The target is dynein light chain roadblock from Euteleostomi.

Target sequence, possibly a single domain: MLSLFQAEAEYSVEETLKTLQNQEGFQGFIIINKEGIVIRSSLDIESARQYACHVHRLVMKTRSTMQVIEPQSDLTILKVLSKKNEILIAPDKDYLVIIIQDPSD

Starting nanobody, numbered sequentially like the target: QVQLVESGGGLVQAGDSLRLSCAASGLKVIILGMGWFRQAPGREREFVASIMLILGRTYGTDSVKGRFAISRDNAKNTMYLQMNSLKPEDTAVYYCAASQGGYSGGHFDYWGQGTQVTVSS

All structures here, and every gain, loss or lack of change in binding, are computed rather than measured.

## Mutant 1: positions 56, 57 and 104

The starting nanobody, our first template, receives glycine 56 to tyrosine, arginine 57 to tyrosine and serine 104 to leucine. Arg57 in CDR2 forms a salt bridge with target Asp92 and lies against Lys93, while Gly56 and Ser104 graze target Tyr11 and Leu2, respectively. This mutant is predicted to bind far more weakly than the template. It cannot be docked reliably, so no contacts explain the loss.

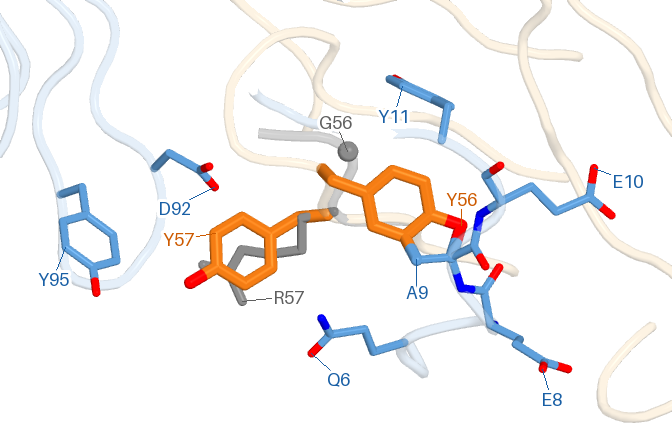
Arginine 57 and glycine 56 to tyrosine near target Tyr11 and Asp92, with old side chains gray, new ones orange and target residues blue. Each close-up shows one of several predicted models, with close polar atoms joined by dashes; some don't hold up in repeat predictions, and the text doesn't count them.

## Mutant 2: position 52

Methionine 52 to serine shortens a CDR2 side chain resting on target Asp92 and Val97. With this change, the binder is expected to track the template closely. Ser52 hydrogen-bonds to Asp92, perhaps offsetting the lost packing. Methionine stays.

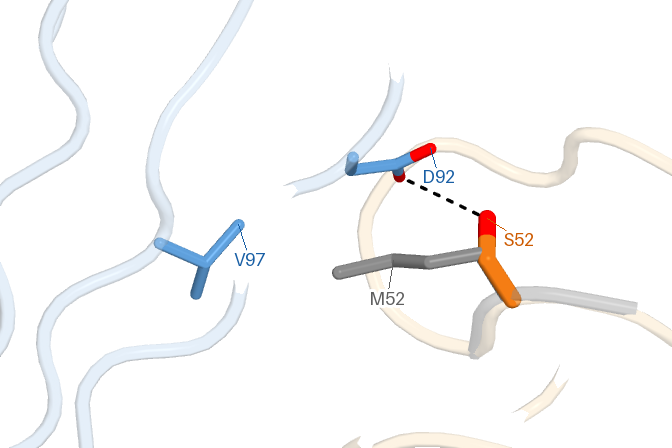
Methionine 52 to serine, beside target Asp92 and Val97.

## Mutant 3: positions 58, 101 and 103

The changes are threonine 58 to leucine, glycine 101 to alanine and tyrosine 103 to glutamate. Thr58 hydrogen-bonds to the target's Gln6 backbone; in CDR3, Gly101 skims target Thr76 and Ile77, and Tyr103 contacts Asp92. Predicted binding strength shrinks. Leu58 trades its hydrogen bond for packing on target Phe5 and Ala7, and Ala101 meets Thr76. Glu103 makes only glancing contacts and may be repelled by Asp92.

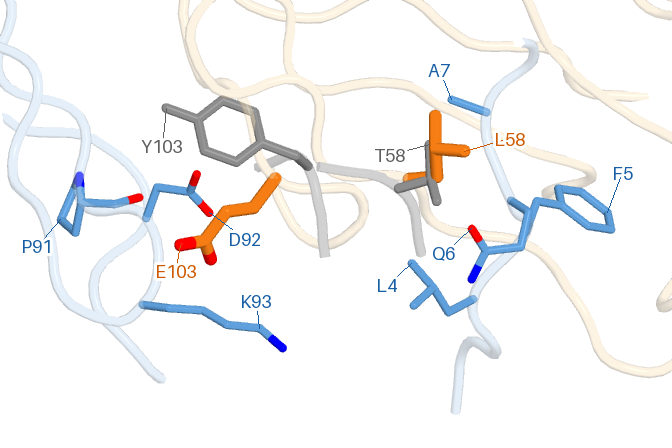
Threonine 58 to leucine and tyrosine 103 to glutamate, with target Phe5, Gln6, Ala7 and Asp92.

## Mutant 4: positions 52, 53 and 57

This mutant combines methionine 52 to leucine, leucine 53 to serine and arginine 57 to histidine. Met52 and Arg57 engage target Asp92, and Leu53's backbone bonds to target Tyr11. Modelled binding is reduced. The backbone bond survives, but Leu52 misses Val97, His57 replaces the salt bridge with a hydrogen bond, and binder Tyr59 releases Asp92. A looser hold around this aspartate may be responsible.

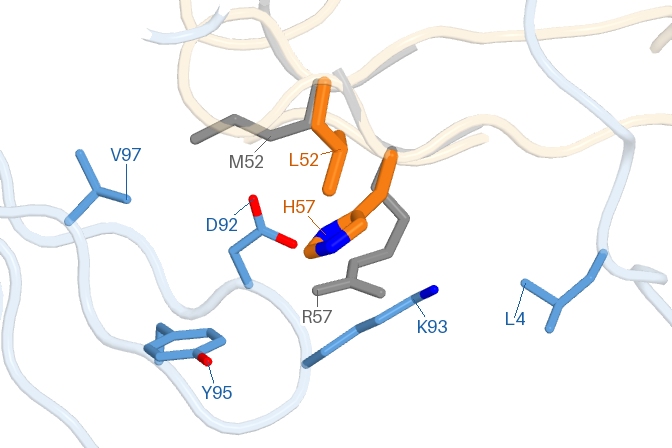
Arginine 57 to histidine and methionine 52 to leucine, near target Asp92, Lys93 and Val97.

## Mutant 5: positions 56 and 58

Glycine 56 to serine and threonine 58 to asparagine alter residues that brush target Tyr11 and bond to the Gln6 backbone, respectively. This mutant is predicted to bind more weakly than the template. Ser56 contacts Tyr11 and Asn58 contacts target Ala7, apparently too little to repay the lost hydrogen bond or the lost flexibility of glycine.

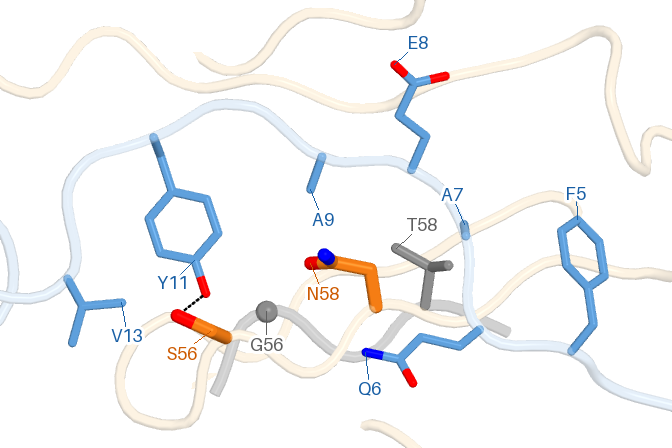
Threonine 58 to asparagine and glycine 56 to serine, with target Gln6, Ala7 and Tyr11.

## Mutant 6: position 53

Leucine 53 to valine changes a residue that holds target Tyr11 through its backbone. With valine included, the binder is predicted to outbind the template. The backbone bond remains, and the binder's framework residue Asn74 gains contact with Tyr11 and a hydrogen bond to the target's Ser12 backbone. The compact side chain may let this region settle closer. This mutant becomes the template.

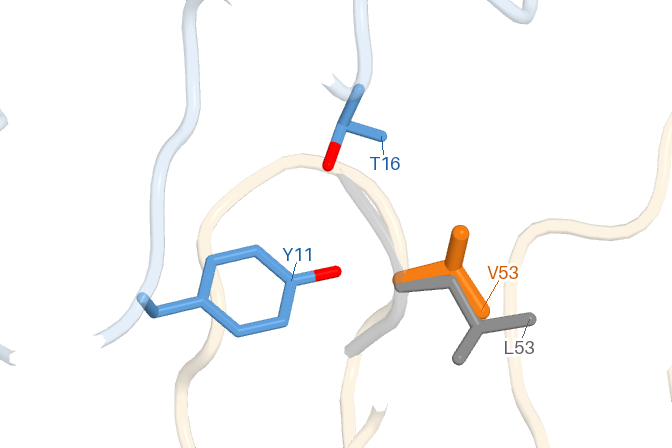
Leucine 53 to valine, beside target Tyr11 and Thr16.

## Mutant 7: position 32

Leucine 32 to isoleucine reshapes a CDR1 side chain lying on target Ile99. Computed binding strength persists. Ile32 rests on target Leu88 instead, seemingly an even exchange of hydrophobic partners, and leucine is retained.

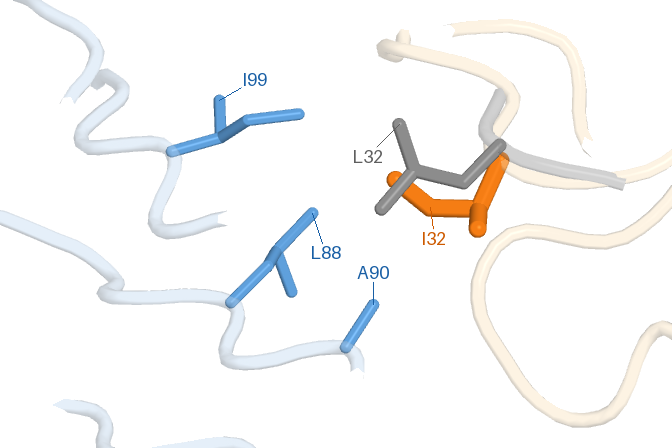
Leucine 32 to isoleucine, with target Leu88, Ala90 and Ile99.

## Mutant 8: positions 55 and 56

Leucine 55 to histidine accompanies glycine 56 to arginine. Leu55 nestles against target Asp92, Tyr95 and Val97, while Gly56 grazes Tyr11. Predicted binding is greatly reduced. His55 bonds to Asp92 and Arg56 to Tyr11, but histidine abandons Tyr95 and Val97, and binder Ile51 leaves Tyr11. The new polar contacts probably cannot replace the hydrophobic ones.

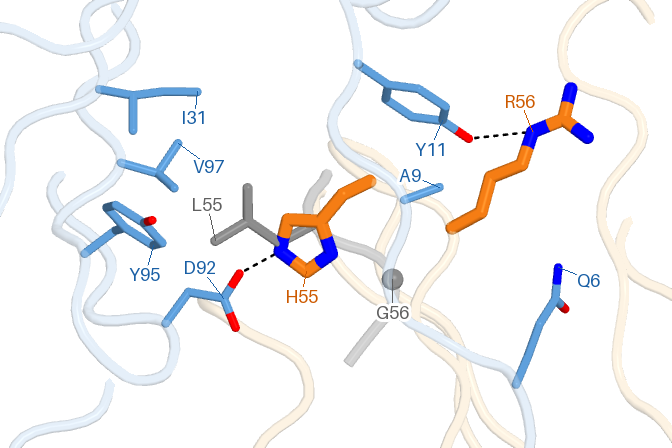
Leucine 55 to histidine and glycine 56 to arginine, among target Tyr11, Asp92, Tyr95 and Val97.

## Mutant 9: positions 57 and 59

Arginine 57 to glutamine and tyrosine 59 to arginine replace a salt bridge partner and a hydrogen bond partner of target Asp92. The mutant is expected to show weaker binding than the template. Gln57 hardly reaches Asp92 and Arg59 finds no stable partner, so both lost interactions go uncompensated, a likely cause.

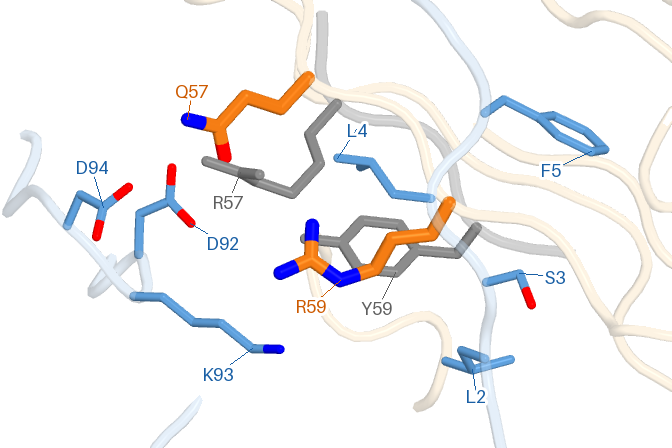
Arginine 57 to glutamine and tyrosine 59 to arginine, near target Asp92 and Lys93.

## Mutant 10: position 57

Arginine 57 to phenylalanine removes the charge that pairs with target Asp92 beside Lys93. The binder is expected to keep pace with the template. Phe57 lies against target Lys93 and Tyr95, suggesting that aromatic packing can substitute for the salt bridge. The template keeps arginine.

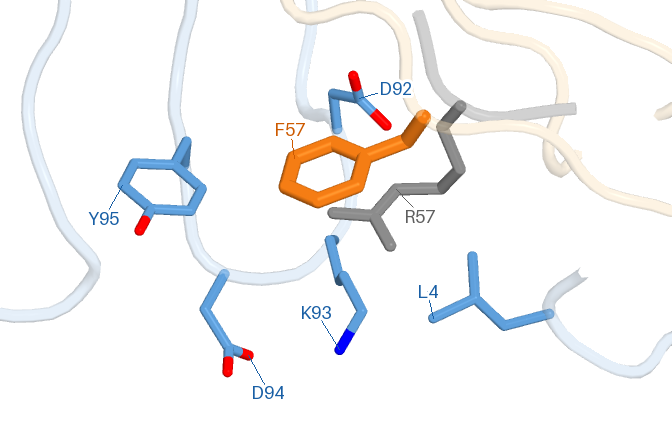
Arginine 57 to phenylalanine, with target Asp92, Lys93 and Tyr95.

## Mutant 11: position 56

Glycine 56 to arginine, now alone, adds a long side chain where the binder just skims target Tyr11. Predicted binding strength falls. Arg56 reaches target Ser12, but binder Ile51, Val53 and Asn74 all lose their hold on Tyr11, as though pushed away.

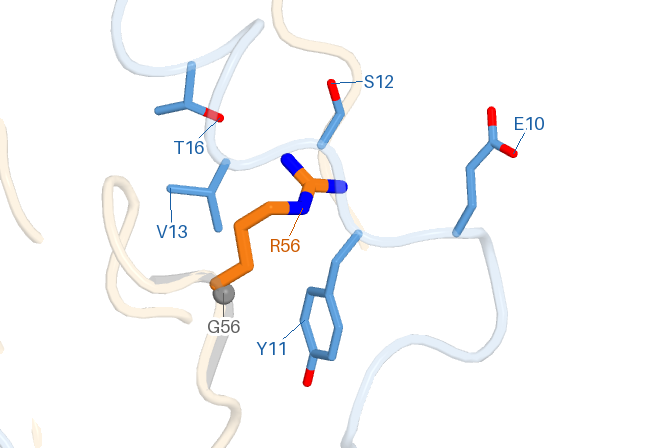
Glycine 56 to arginine, beside target Tyr11 and Ser12.

## Mutant 12: position 56

Glycine 56 to asparagine places a smaller, neutral side chain by target Tyr11. Computed binding is reduced. Asn56 also meets target Ser12, the binder shifts, and the same Tyr11 contacts disappear. The trouble therefore seems to be losing glycine, whatever the replacement's charge.

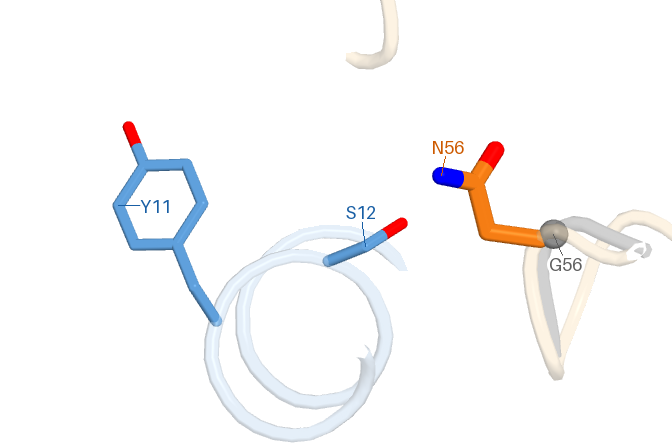
Glycine 56 to asparagine, beside target Tyr11 and Ser12.

## Mutant 13: positions 52, 57 and 101

Methionine 52 to serine and arginine 57 to phenylalanine, both at target Asp92, join glycine 101 to asparagine, where glycine brushes target Thr76 and Ile77. This mutant is predicted to bind far more strongly than the template, and replaces it. Ser52 bonds to Asp92, Phe57 covers Asp92, Lys93 and Tyr95, and Asn101 takes over from binder Gln100 in bonding to target Lys79. The backbone of binder Ile54 also gains a bond to target Thr16. Ser52 and Phe57 were each neutral alone, so the gain may reflect Asn101, cooperation among the changes, or both.

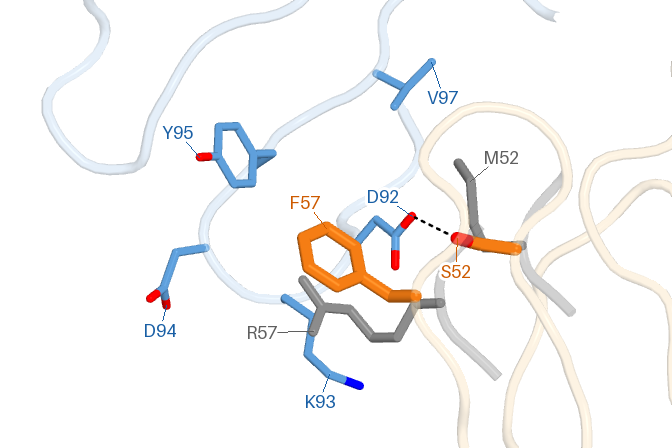
Arginine 57 to phenylalanine and methionine 52 to serine, with target Asp92, Lys93, Tyr95 and Val97.

## Mutant 14: positions 53, 57 and 104

The changes are valine 53 to leucine, phenylalanine 57 to serine and serine 104 to proline. Val53 bonds to target Tyr11, Phe57 covers target Asp92, Lys93 and Tyr95, and Ser104 has no lasting partner. The binder is predicted to fall far below the template. Ser57 bonds to Asp92 but loses Tyr95, and binder Ile54 releases target Thr16. Leu53 keeps its backbone bond and Pro104 remains unengaged. Lost aromatic packing and the return to leucine may both contribute.

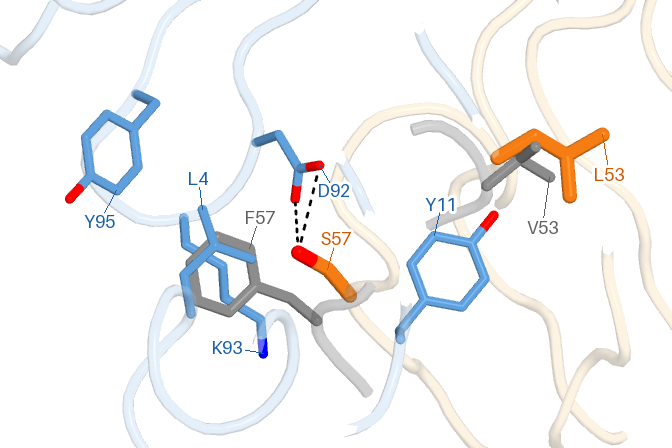
Phenylalanine 57 to serine and valine 53 to leucine, with target Tyr11, Asp92 and Tyr95.

## Mutant 15: positions 52 and 53

Serine 52 to arginine and valine 53 to proline alter residues that hydrogen-bond to target Asp92 and Tyr11, respectively. Computed binding strength shrinks. Arg52 forms a salt bridge with Asp92, but the backbone bonds from binder positions 53 and 54 vanish. Proline, which lacks an amide hydrogen and constrains the chain, may disturb this stretch.

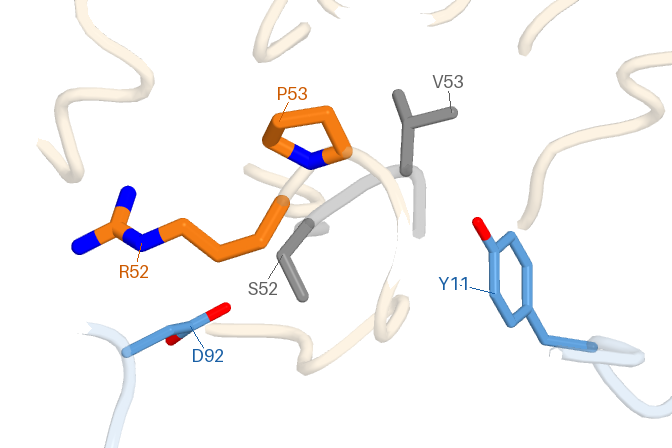
Serine 52 to arginine and valine 53 to proline, beside target Tyr11 and Asp92.

## Mutant 16: positions 27, 30 and 101

This mutant combines leucine 27 to valine, isoleucine 30 to glycine and asparagine 101 to proline. In CDR1, Leu27's backbone bonds to target Gln23, and Ile30 contacts target Leu20, Gln23 and Ile99; Asn101 bonds to target Lys79. Modelled binding is sharply reduced. All these contacts disappear and the binder shifts, probably because CDR1 and CDR3 lose their footing together.

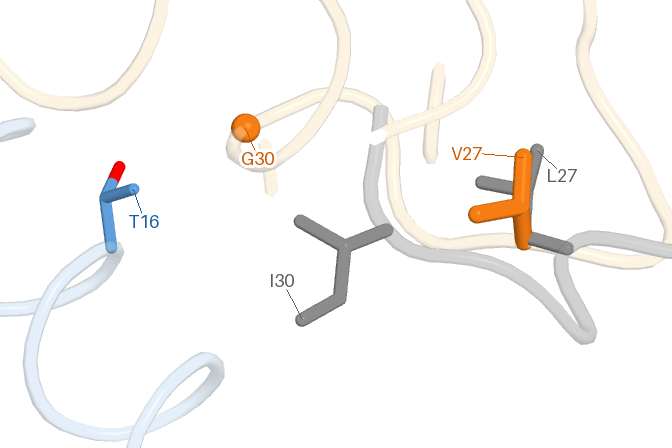
Isoleucine 30 to glycine and leucine 27 to valine near target Thr16, with the old binder laid onto the new pose.

## Mutant 17: positions 100 and 103

Glutamine 100 to arginine and tyrosine 103 to valine both lie in CDR3. Gln100 grazes target Ile77 and Lys79, while Tyr103 lies along target Ala90, Pro91 and Asp92, bonding to the Ala90 backbone. The mutant is predicted to bind more strongly than the template, and is carried forward. Arg100 remains peripheral and Val103 keeps only Asp92, so their own contacts do not explain the gain. It may be indirect: binder Leu55 now reaches target Ile31, and binder Tyr59 bonds to the target's Lys93 backbone.

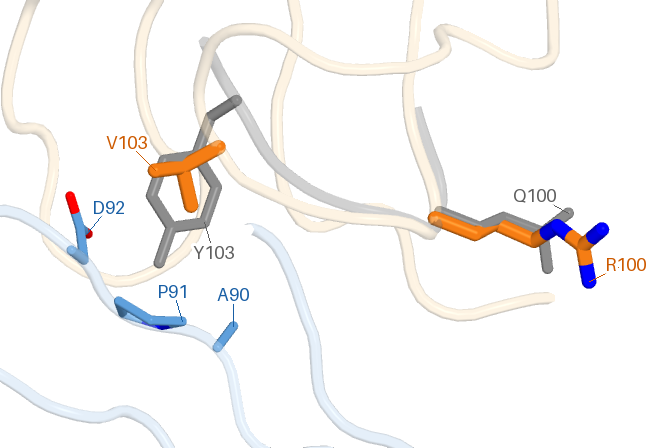
Tyrosine 103 to valine and glutamine 100 to arginine, with target Ala90, Pro91 and Asp92.

## What the predictions favor

Mutant 17 is the best design overall, with a confidently modelled interface and far stronger predicted binding than the start. It carries Ser52, Val53, Phe57, Arg100, Asn101 and Val103.

Final sequence: QVQLVESGGGLVQAGDSLRLSCAASGLKVIILGMGWFRQAPGREREFVASISVILGFTYGTDSVKGRFAISRDNAKNTMYLQMNSLKPEDTAVYYCAASRNGVSGGHFDYWGQGTQVTVSS

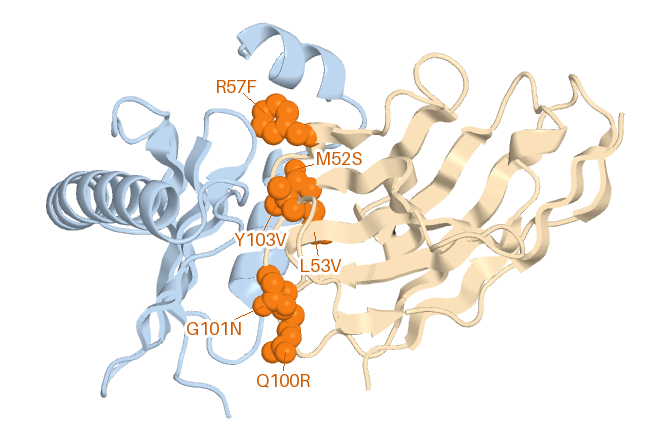
The final complex, with the target pale blue, the binder pale orange and side chains differing from the start as orange spheres.

CDR2 carries most of the interface. The predictions favor hydrogen-bonding side chains at binder positions 52 and 59 for target Asp92, with phenylalanine at 57 against Lys93 and Tyr95; a salt bridge is dispensable. They favor compact valine at 53 and glycine at 56, which appear to preserve backbone bonds from binder positions 52 to 54 to target Tyr11 and Thr16.

Other preferences rest on combined changes and are less certain: hydrophobic Leu55 against target Ile31, Tyr95 and Val97, hydrophobic Ile30 against target Leu20 and Ile99, and polar Asn101 for target Lys79. The predictions most clearly discourage replacing binder Gly56. More tentatively, they disfavor proline at 53 or 101, an acid at 103, and trading away hydrophobic packing at 30 or 55.